# Nanobody replacements against an EthD family reductase

The target is an EthD family reductase from an Actinomycetes bacterium: MYKVIWATKLNAEKTREEADRHWREIHAPLMSKVPGLERYVQNLWVEALDPSVPGPEQIHLHSEAWFTDEAAYLAAMGSPEWAAVAEDSPKCFDNSGLLGAVLEERVMFERGA

The starting nanobody, numbered sequentially like the target: QVQLVESGGGLVQAGGSLRLSCTASGYTLSGNLVAWYRQAPGKERELVAAIYSNGRTFYADSVKGRFTISRDNTKNTVSLQMDSLKPEDTAVYYCNALELDRSGFPREQFWGQGTQVTVSS

Predicted structure:
Amino acid sequence: MYKVIWATKLNAEKTREEADRHWREIHAPLMSKVPGLERYVQNLWVEALDPSVPGPEQIHLHSEAWFTDEAAYLAAMGSPEWAAVAEDSPKCFDNSGLLGAVLEERVMFERGA
Amino acid sequence: QVQLVESGGGLVQAGGSLRLSCTASGYTLSGNLVAWYRQAPGKERELVAAIYSNGRTFYADSVKGRFTISRDNTKNTVSLQMDSLKPEDTAVYYCNALELDRSGFPREQFWGQGTQVTVSS
């Protein structure tokens, strides 16, 4: 698996509920059409562990995507399905602070496995 | 206006070589992810090779060791050197350029019109 993560803020010109609803109901179905994408997880940040951290400067969400391999990731990025995802992205996100990375996922422990 | 133009296609015998070029006008390739795709009749388009902005390359398993992708920023050109060609390499080859933001998120993509490569046995 080739794992990619993106972290960012919700679209500031919408309420949190409106941006999150768009993310779940419009953006996620577009992602589901992307070829070679095996798993897609949305992580909405609900509360900072340190309550003194200012909310407007925090990351509000991160998404996780697992592609079959690097070839599948590259093909997905050049697909018309991804073009639709990219066009939709600013409707739910503030892309000015978007961060992305390719990850090596390491499961170090699972209790009761 | 952005245009990507492929050249260098043609007819070649099996075992031969061709060099494809993709040149951009109205757009700078040097900071972008550039890829070659191919599509044979009745088949889906497939990724062949890619070159990242930092020069790292990727090759499909079917072409590793035979094809070499390279970038010449002074000519705003990306090339695909194709050696040891086989009949199964016969396809229309397309250049694709992906404009990435700072996160690596593809924001815009551009395609060439394609160039035919035909490998005879």

The site centres on the target's helical residues Glu70, Ala71, Leu74, Met77, Gly78 and Trp82, together with strand residue Trp6 and loop residue Leu98. The binder's CDR1, CDR2 and framework gather around Leu74, while CDR3 reaches from Met77 to Trp6. All structures and binding effects here are predicted, not measured.

Each trial modifies the template, meaning the best design so far. Replacements are always in the binder and are dropped unless they improve it.

## Asp101Leu and Phe105Trp

These CDR3 replacements leave predicted binding about the same. Phe105 lies against the target's Trp6, Trp82, Ala86 and Leu98. Tryptophan keeps those contacts, reaches Val85 and hydrogen bonds to Ser89, without evident benefit. Position 101 makes no lasting contact either way.

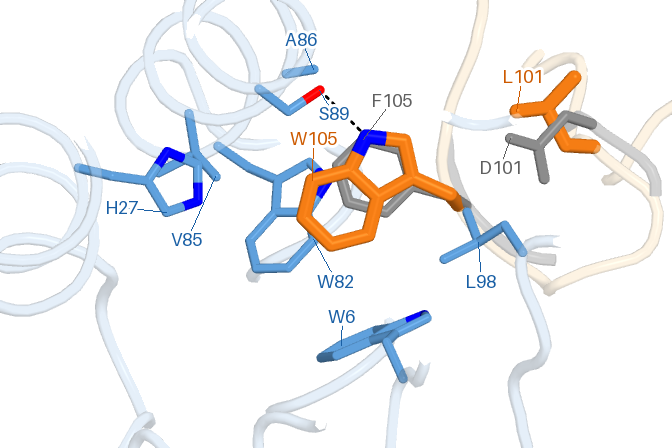
Phe105Trp and Asp101Leu with target Trp6, Trp82 and Ser89, showing old side chains in gray, new ones in orange and target residues in blue. Throughout, dashed lines are the polar contacts of just the one model drawn; the discussion ignores those that don't recur across predictions.

## Tyr52Glu and Phe105Ile

The result is a far poorer predicted binder, with no reliable pose. In the template, CDR2's Tyr52 hydrogen bonds to target Glu70 and covers Leu74. Glutamate could repel Glu70, and branched isoleucine may fit poorly between the target's tryptophans.

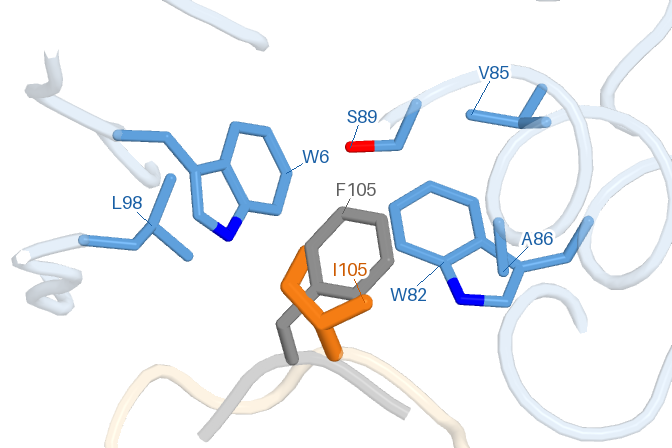
Phe105Ile with target Trp6, Trp82 and Leu98.

## Asp101Glu and Arg107Lys

This variant is neither a better nor a poorer predicted binder. Both CDR3 replacements conserve charge at positions without steady target contacts, and Glu101 only grazes the target's Asn95.

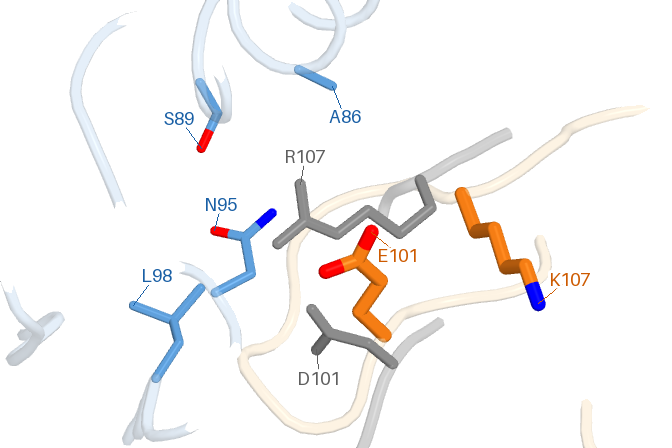
Arg107Lys and Asp101Glu with target Asn95 and Leu98.

## Tyr52Gly and Ser103Ala

Together these give a much poorer predicted binder that cannot be placed confidently. Glycine removes the ring covering target Leu74, while alanine removes the hydroxyl from a CDR3 serine beside target Leu98 and Leu99. Either loss could matter.

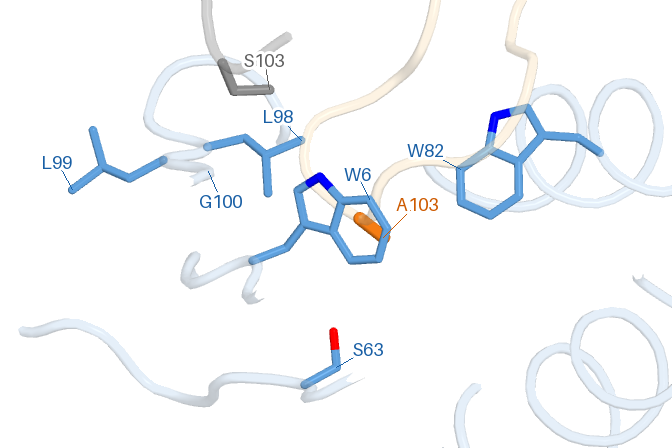
Ser103Ala, laid onto the template's pose, with target Trp6, Leu98 and Leu99.

## Leu33Pro and Arg56Lys

Predicted binding is far poorer, and the pose is uncertain. CDR1's Leu33 normally touches target Leu74, and CDR2's Arg56 forms a salt bridge with Glu70. Lysine keeps the charge but may not reproduce arginine's reach and hydrogen bonding, although proline's effect cannot be separated out.

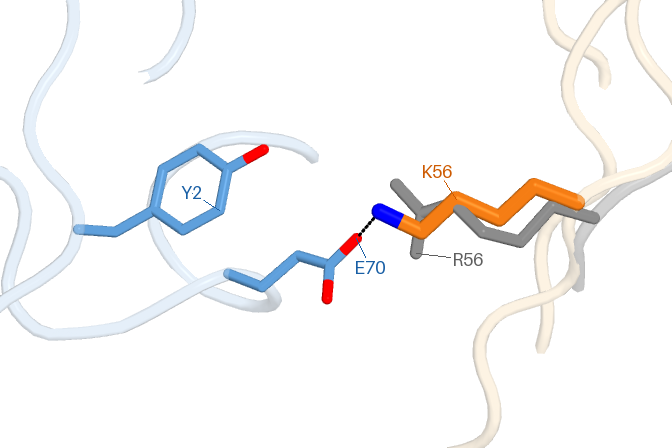
Arg56Lys with target Tyr2 and Glu70.

## Leu33Phe and Phe105Tyr

This pair makes a poorer predicted binder, without a dependable pose. Both replacements enlarge existing contact residues, so crowding near target Leu74 or between Trp6 and Trp82 is possible. Tryptophan's earlier fit at 105 argues against size alone being a problem there.

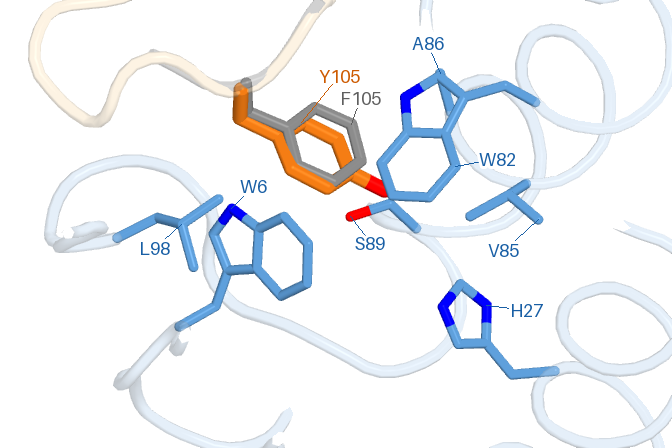
Phe105Tyr with target Trp6, Trp82 and Leu98.

## Asn96His and Gln109Thr

The design is a poorer predicted binder. CDR3's Gln109 rests on target Gly78 and hydrogen bonds to its backbone, whereas the shorter threonine merely brushes Met77. His96 gains a faint touch on Gly78, and Phe105 reaches target Ser89, but these apparently do not compensate.

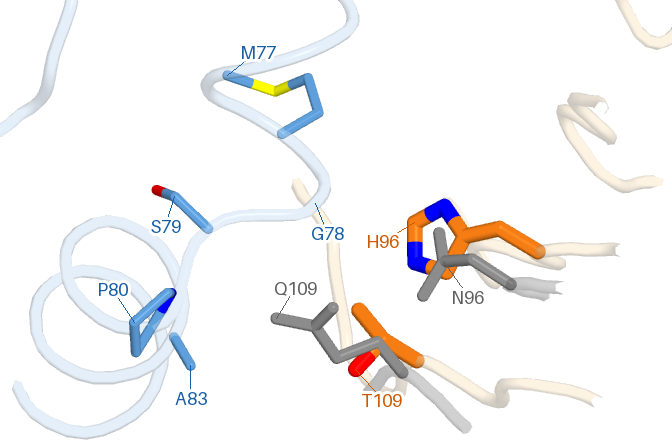
Gln109Thr and Asn96His with target Met77 and Gly78.

## Tyr52Met and Arg56Val

A much poorer predicted binder results, with no trustworthy pose. Neither hydrophobic side chain can replace the original hydrogen bond or salt bridge to target Glu70, plausibly leaving that carboxylate without a partner.

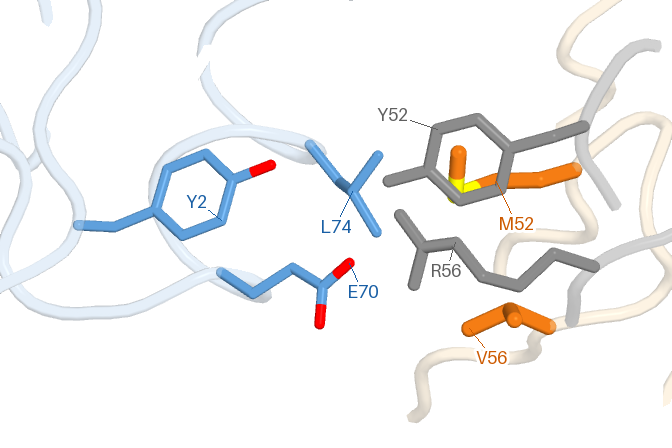
Tyr52Met and Arg56Val with target Glu70 and Leu74.

## Phe105Met and Gln109Asp

Predicted binding is essentially unchanged. Methionine keeps contact with target Trp6, Trp82 and Ala86 but loses Leu98, so position 105 seems not to require a ring. Asp109 gives up the hydrogen bond to target Gly78, suggesting that this bond is dispensable, at least in this combination.

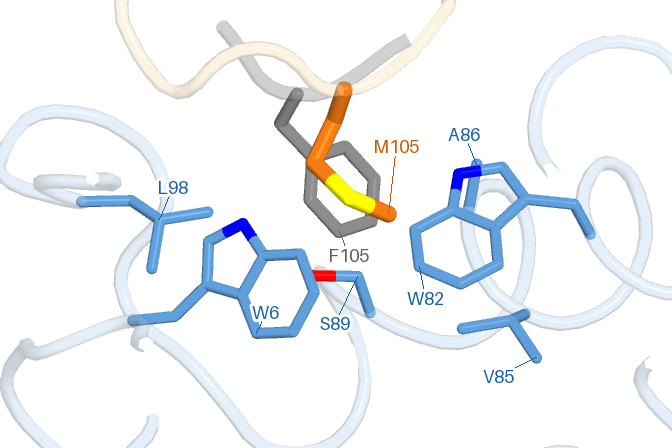
Phe105Met with target Trp6, Trp82 and Ala86.

## Arg56Gln and Ser103Asn

These replacements yield a poorer predicted binder whose placement is unresolved. Neutral glutamine cannot form the salt bridge to target Glu70. Asparagine also changes the shape presented to target Leu98 and Leu99, so the cause remains open.

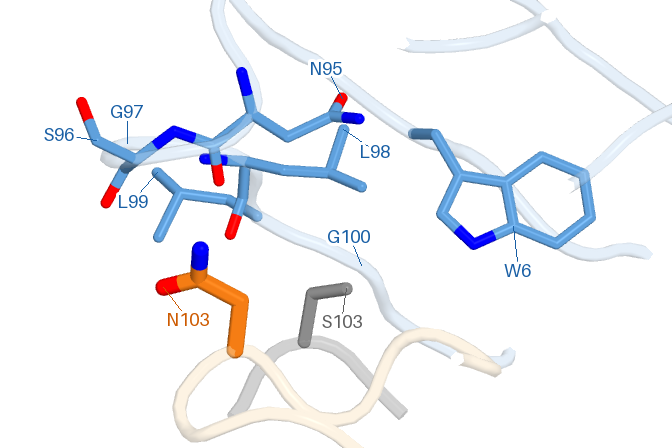
Ser103Asn, laid onto the template's pose, with target Leu98 and Leu99.

## Tyr52Phe and Leu98Asp

Here the variant is a poorer predicted binder and lacks a convincing pose. Phenylalanine keeps the ring but loses the hydroxyl that bonds to target Glu70. Aspartate puts a charge where the binder's CDR3 Leu98 meets target Met77, probably a costly match for a hydrophobic surface.

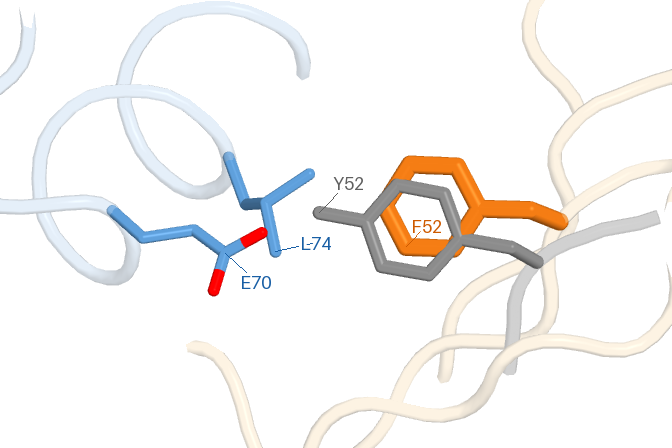
Tyr52Phe with target Glu70 and Leu74.

## Ser103Glu and Pro106Trp

The combination is a poorer predicted binder, again with an uncertain pose. Pro106 sits against target Trp82, and tryptophan may crowd that contact or alter CDR3's shape. Glu103 also brings a negative charge near target Leu98.

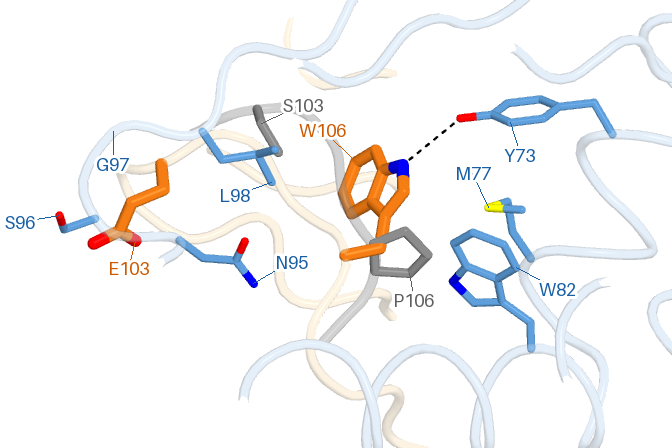
Pro106Trp and Ser103Glu with target Met77, Trp82 and Leu98.

## Tyr52Met and Leu98Met

Two methionines make a poorer predicted binder. Met52 still touches target Leu74 but no longer engages Glu70, and Met98 retains target Met77. The binder's Leu33 loses Leu74, while Phe105 picks up target Val85. Looser coverage of the Glu70 and Leu74 patch may explain the decline.

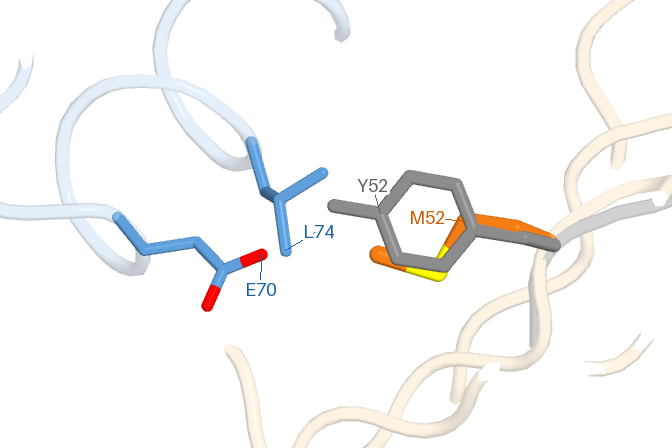
Tyr52Met with target Glu70 and Leu74.

## Ser30Glu and Tyr52His

This design is a comparable predicted binder. His52 only skims target Glu70 and Leu74, and CDR1 position 30 stays out of steady contact. The binder's Leu100 gains target Met77, which may offset the losses. Tyrosine's hydrogen bond appears not to be essential.

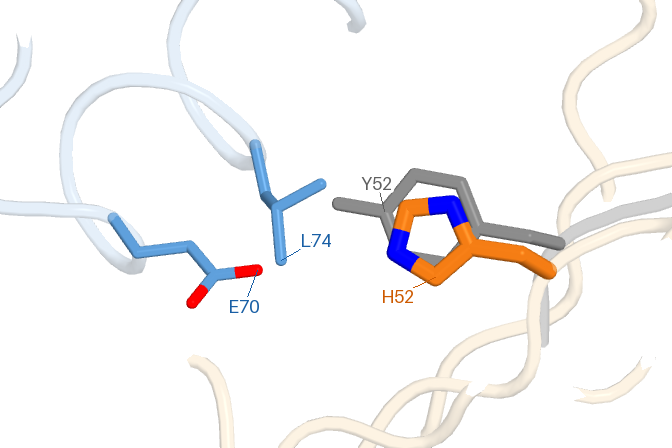
Tyr52His with target Glu70 and Leu74.

## Leu33Pro and Tyr52Phe

This pair gives a better predicted binder and becomes the template. Pro33 keeps contact with target Leu74, Phe52 lies against Glu70 and Leu74, and the pose shifts. The binder's Leu98 gains Leu74, its Leu100 gains Met77, and Gly104 forms a backbone hydrogen bond to target Tyr73. Meanwhile, the binder's Leu47 and Phe58 leave Leu74, and Phe58 also leaves Glu70.

Closer CDR3 engagement plausibly explains the gain. Both replacements appeared earlier in poorer designs, so their partners seem to matter.

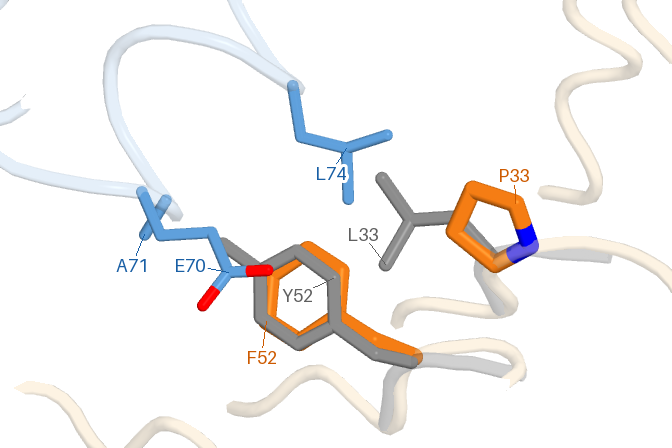
Tyr52Phe and Leu33Pro, with the old binder laid onto the new pose, beside target Glu70, Ala71 and Leu74.

## Pro33Val and Leu98Asn

The outcome is a poorer predicted binder. The pose moves again, with position 33 trading target Leu74 for Met77. Polar Asn98 keeps Met77 but loses leucine's contacts with Leu74 and Gly78.

The binder's Tyr37, Leu47 and Phe58 regain Leu74, but Leu47 loses target Ala71, Phe52 loses Glu70, and Ser103 loses the template's backbone hydrogen bond to target Trp6. The replacements seem to undo part of the favorable arrangement.

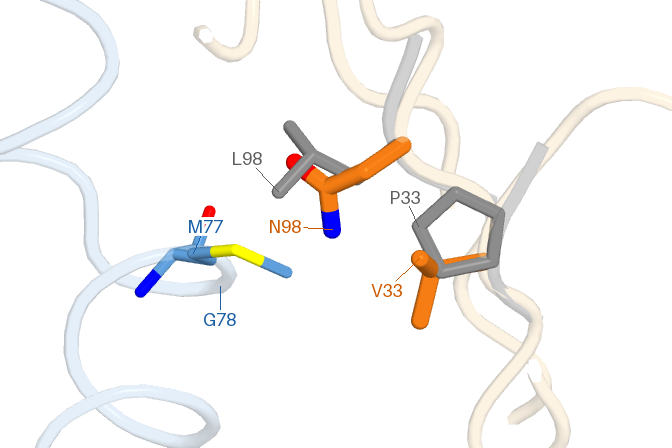
Leu98Asn and Pro33Val, with the old binder laid onto the new pose, beside target Met77 and Gly78.

## Phe52His and Ser103Ala

This is a far poorer predicted binder, with no secure pose. Histidine may cover target Leu74 less well than phenylalanine, though it was tolerated in the starting background. Alanine could still make a backbone bond to target Trp6, so the contacts do not explain the size of the drop.

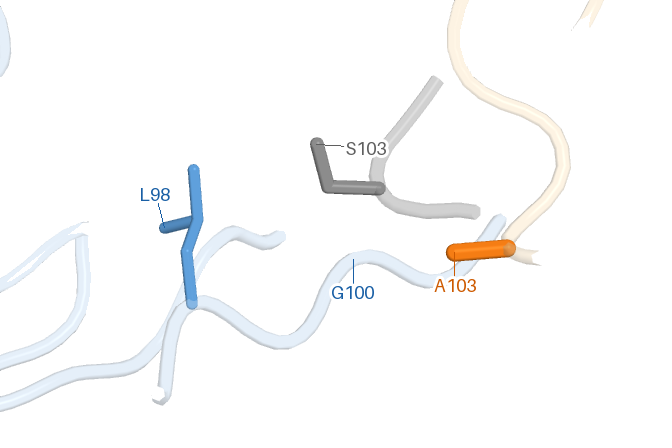
Ser103Ala, laid onto the template's pose, with target Leu98 and Gly100.

## Phe58Ser and Ser103Arg

These produce a better predicted binder, and both carry forward. CDR2's Phe58 was touching only target Ala71, which serine barely reaches. Arg103 preserves the backbone hydrogen bond to target Trp6 and the contact with target Leu98. No new contact accounts for the improvement, and neither replacement can be credited alone.

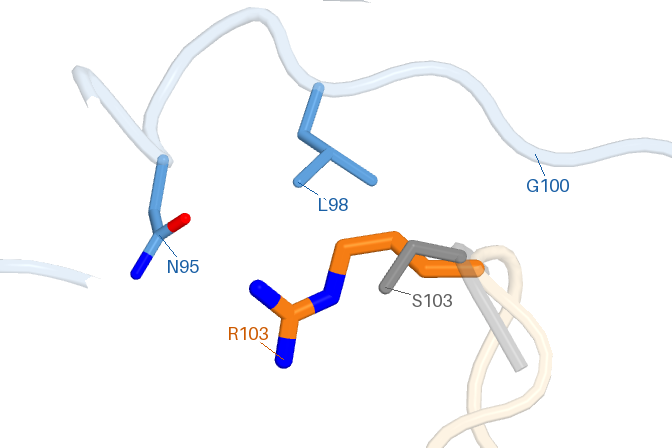
Ser103Arg with target Asn95, Leu98 and Gly100.

## Arg103Ser and Phe105Gln

The result is a better predicted binder and the new template. Restored Ser103 makes the same contacts as arginine. Gln105 keeps phenylalanine's packing against target Trp6 and Trp82 and adds a hydrogen bond to Trp82. That bond is a plausible contributor, although the trial does not isolate it.

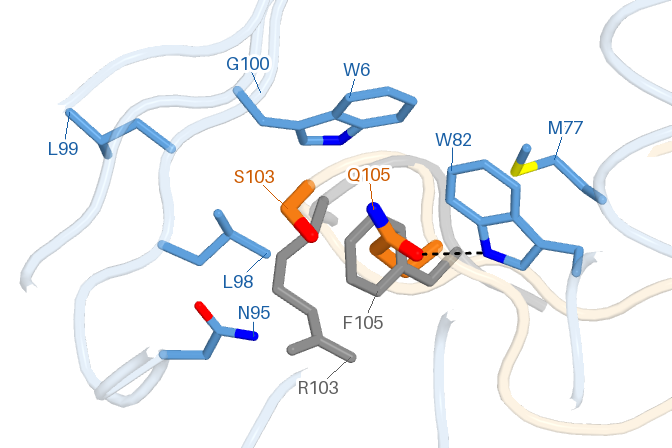
Phe105Gln and Arg103Ser with target Trp6, Trp82 and Leu98.

## The resulting design

The best design overall carries Leu33Pro, Tyr52Phe, Phe58Ser and Phe105Gln: QVQLVESGGGLVQAGGSLRLSCTASGYTLSGNPVAWYRQAPGKERELVAAIFSNGRTSYADSVKGRFTISRDNTKNTVSLQMDSLKPEDTAVYYCNALELDRSGQPREQFWGQGTQVTVSS

It is a far better predicted binder than the starting nanobody, and its interface is modelled with confidence.

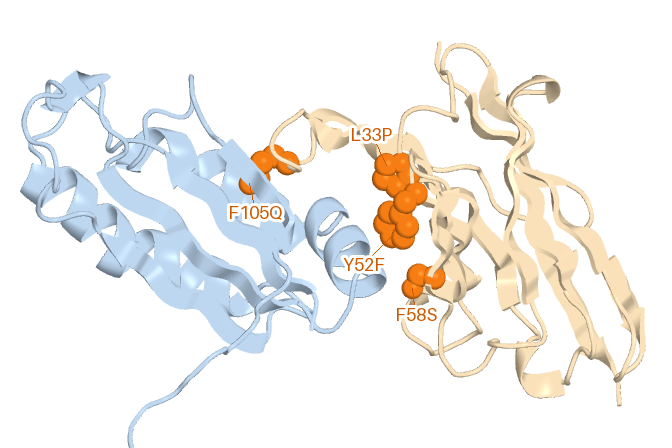
The whole final complex, with the target pale blue, the binder pale orange and side chains differing from the start as orange spheres.

## What this target wants

The predictions favor hydrophobic coverage of target Leu74 and Met77, supplied by the binder's Pro33, Phe52, Leu98 and Leu100, with Pro33 and Phe52 best taken as a pair. They also favor Arg56 opposite target Glu70. Every variant replacing that arginine fares worse, though each carries another change. Position 58 can be small in the shifted pose.

In CDR3, the favored arrangement has backbone hydrogen bonds from Ser103 to target Trp6 and from Gly104 to target Tyr73. Position 103 accepts serine or arginine. Position 105 suits a side chain that packs against the target's tryptophans, with glutamine also bonding to Trp82. Pro106 covers target Met77 and Trp82, and Gln109 reaches Gly78's backbone.

Judging from paired replacements, the predictions argue against glycine, glutamate or methionine at binder position 52, aspartate or asparagine at 98, alanine, asparagine or glutamate at 103, and extra bulk at 33 or 106.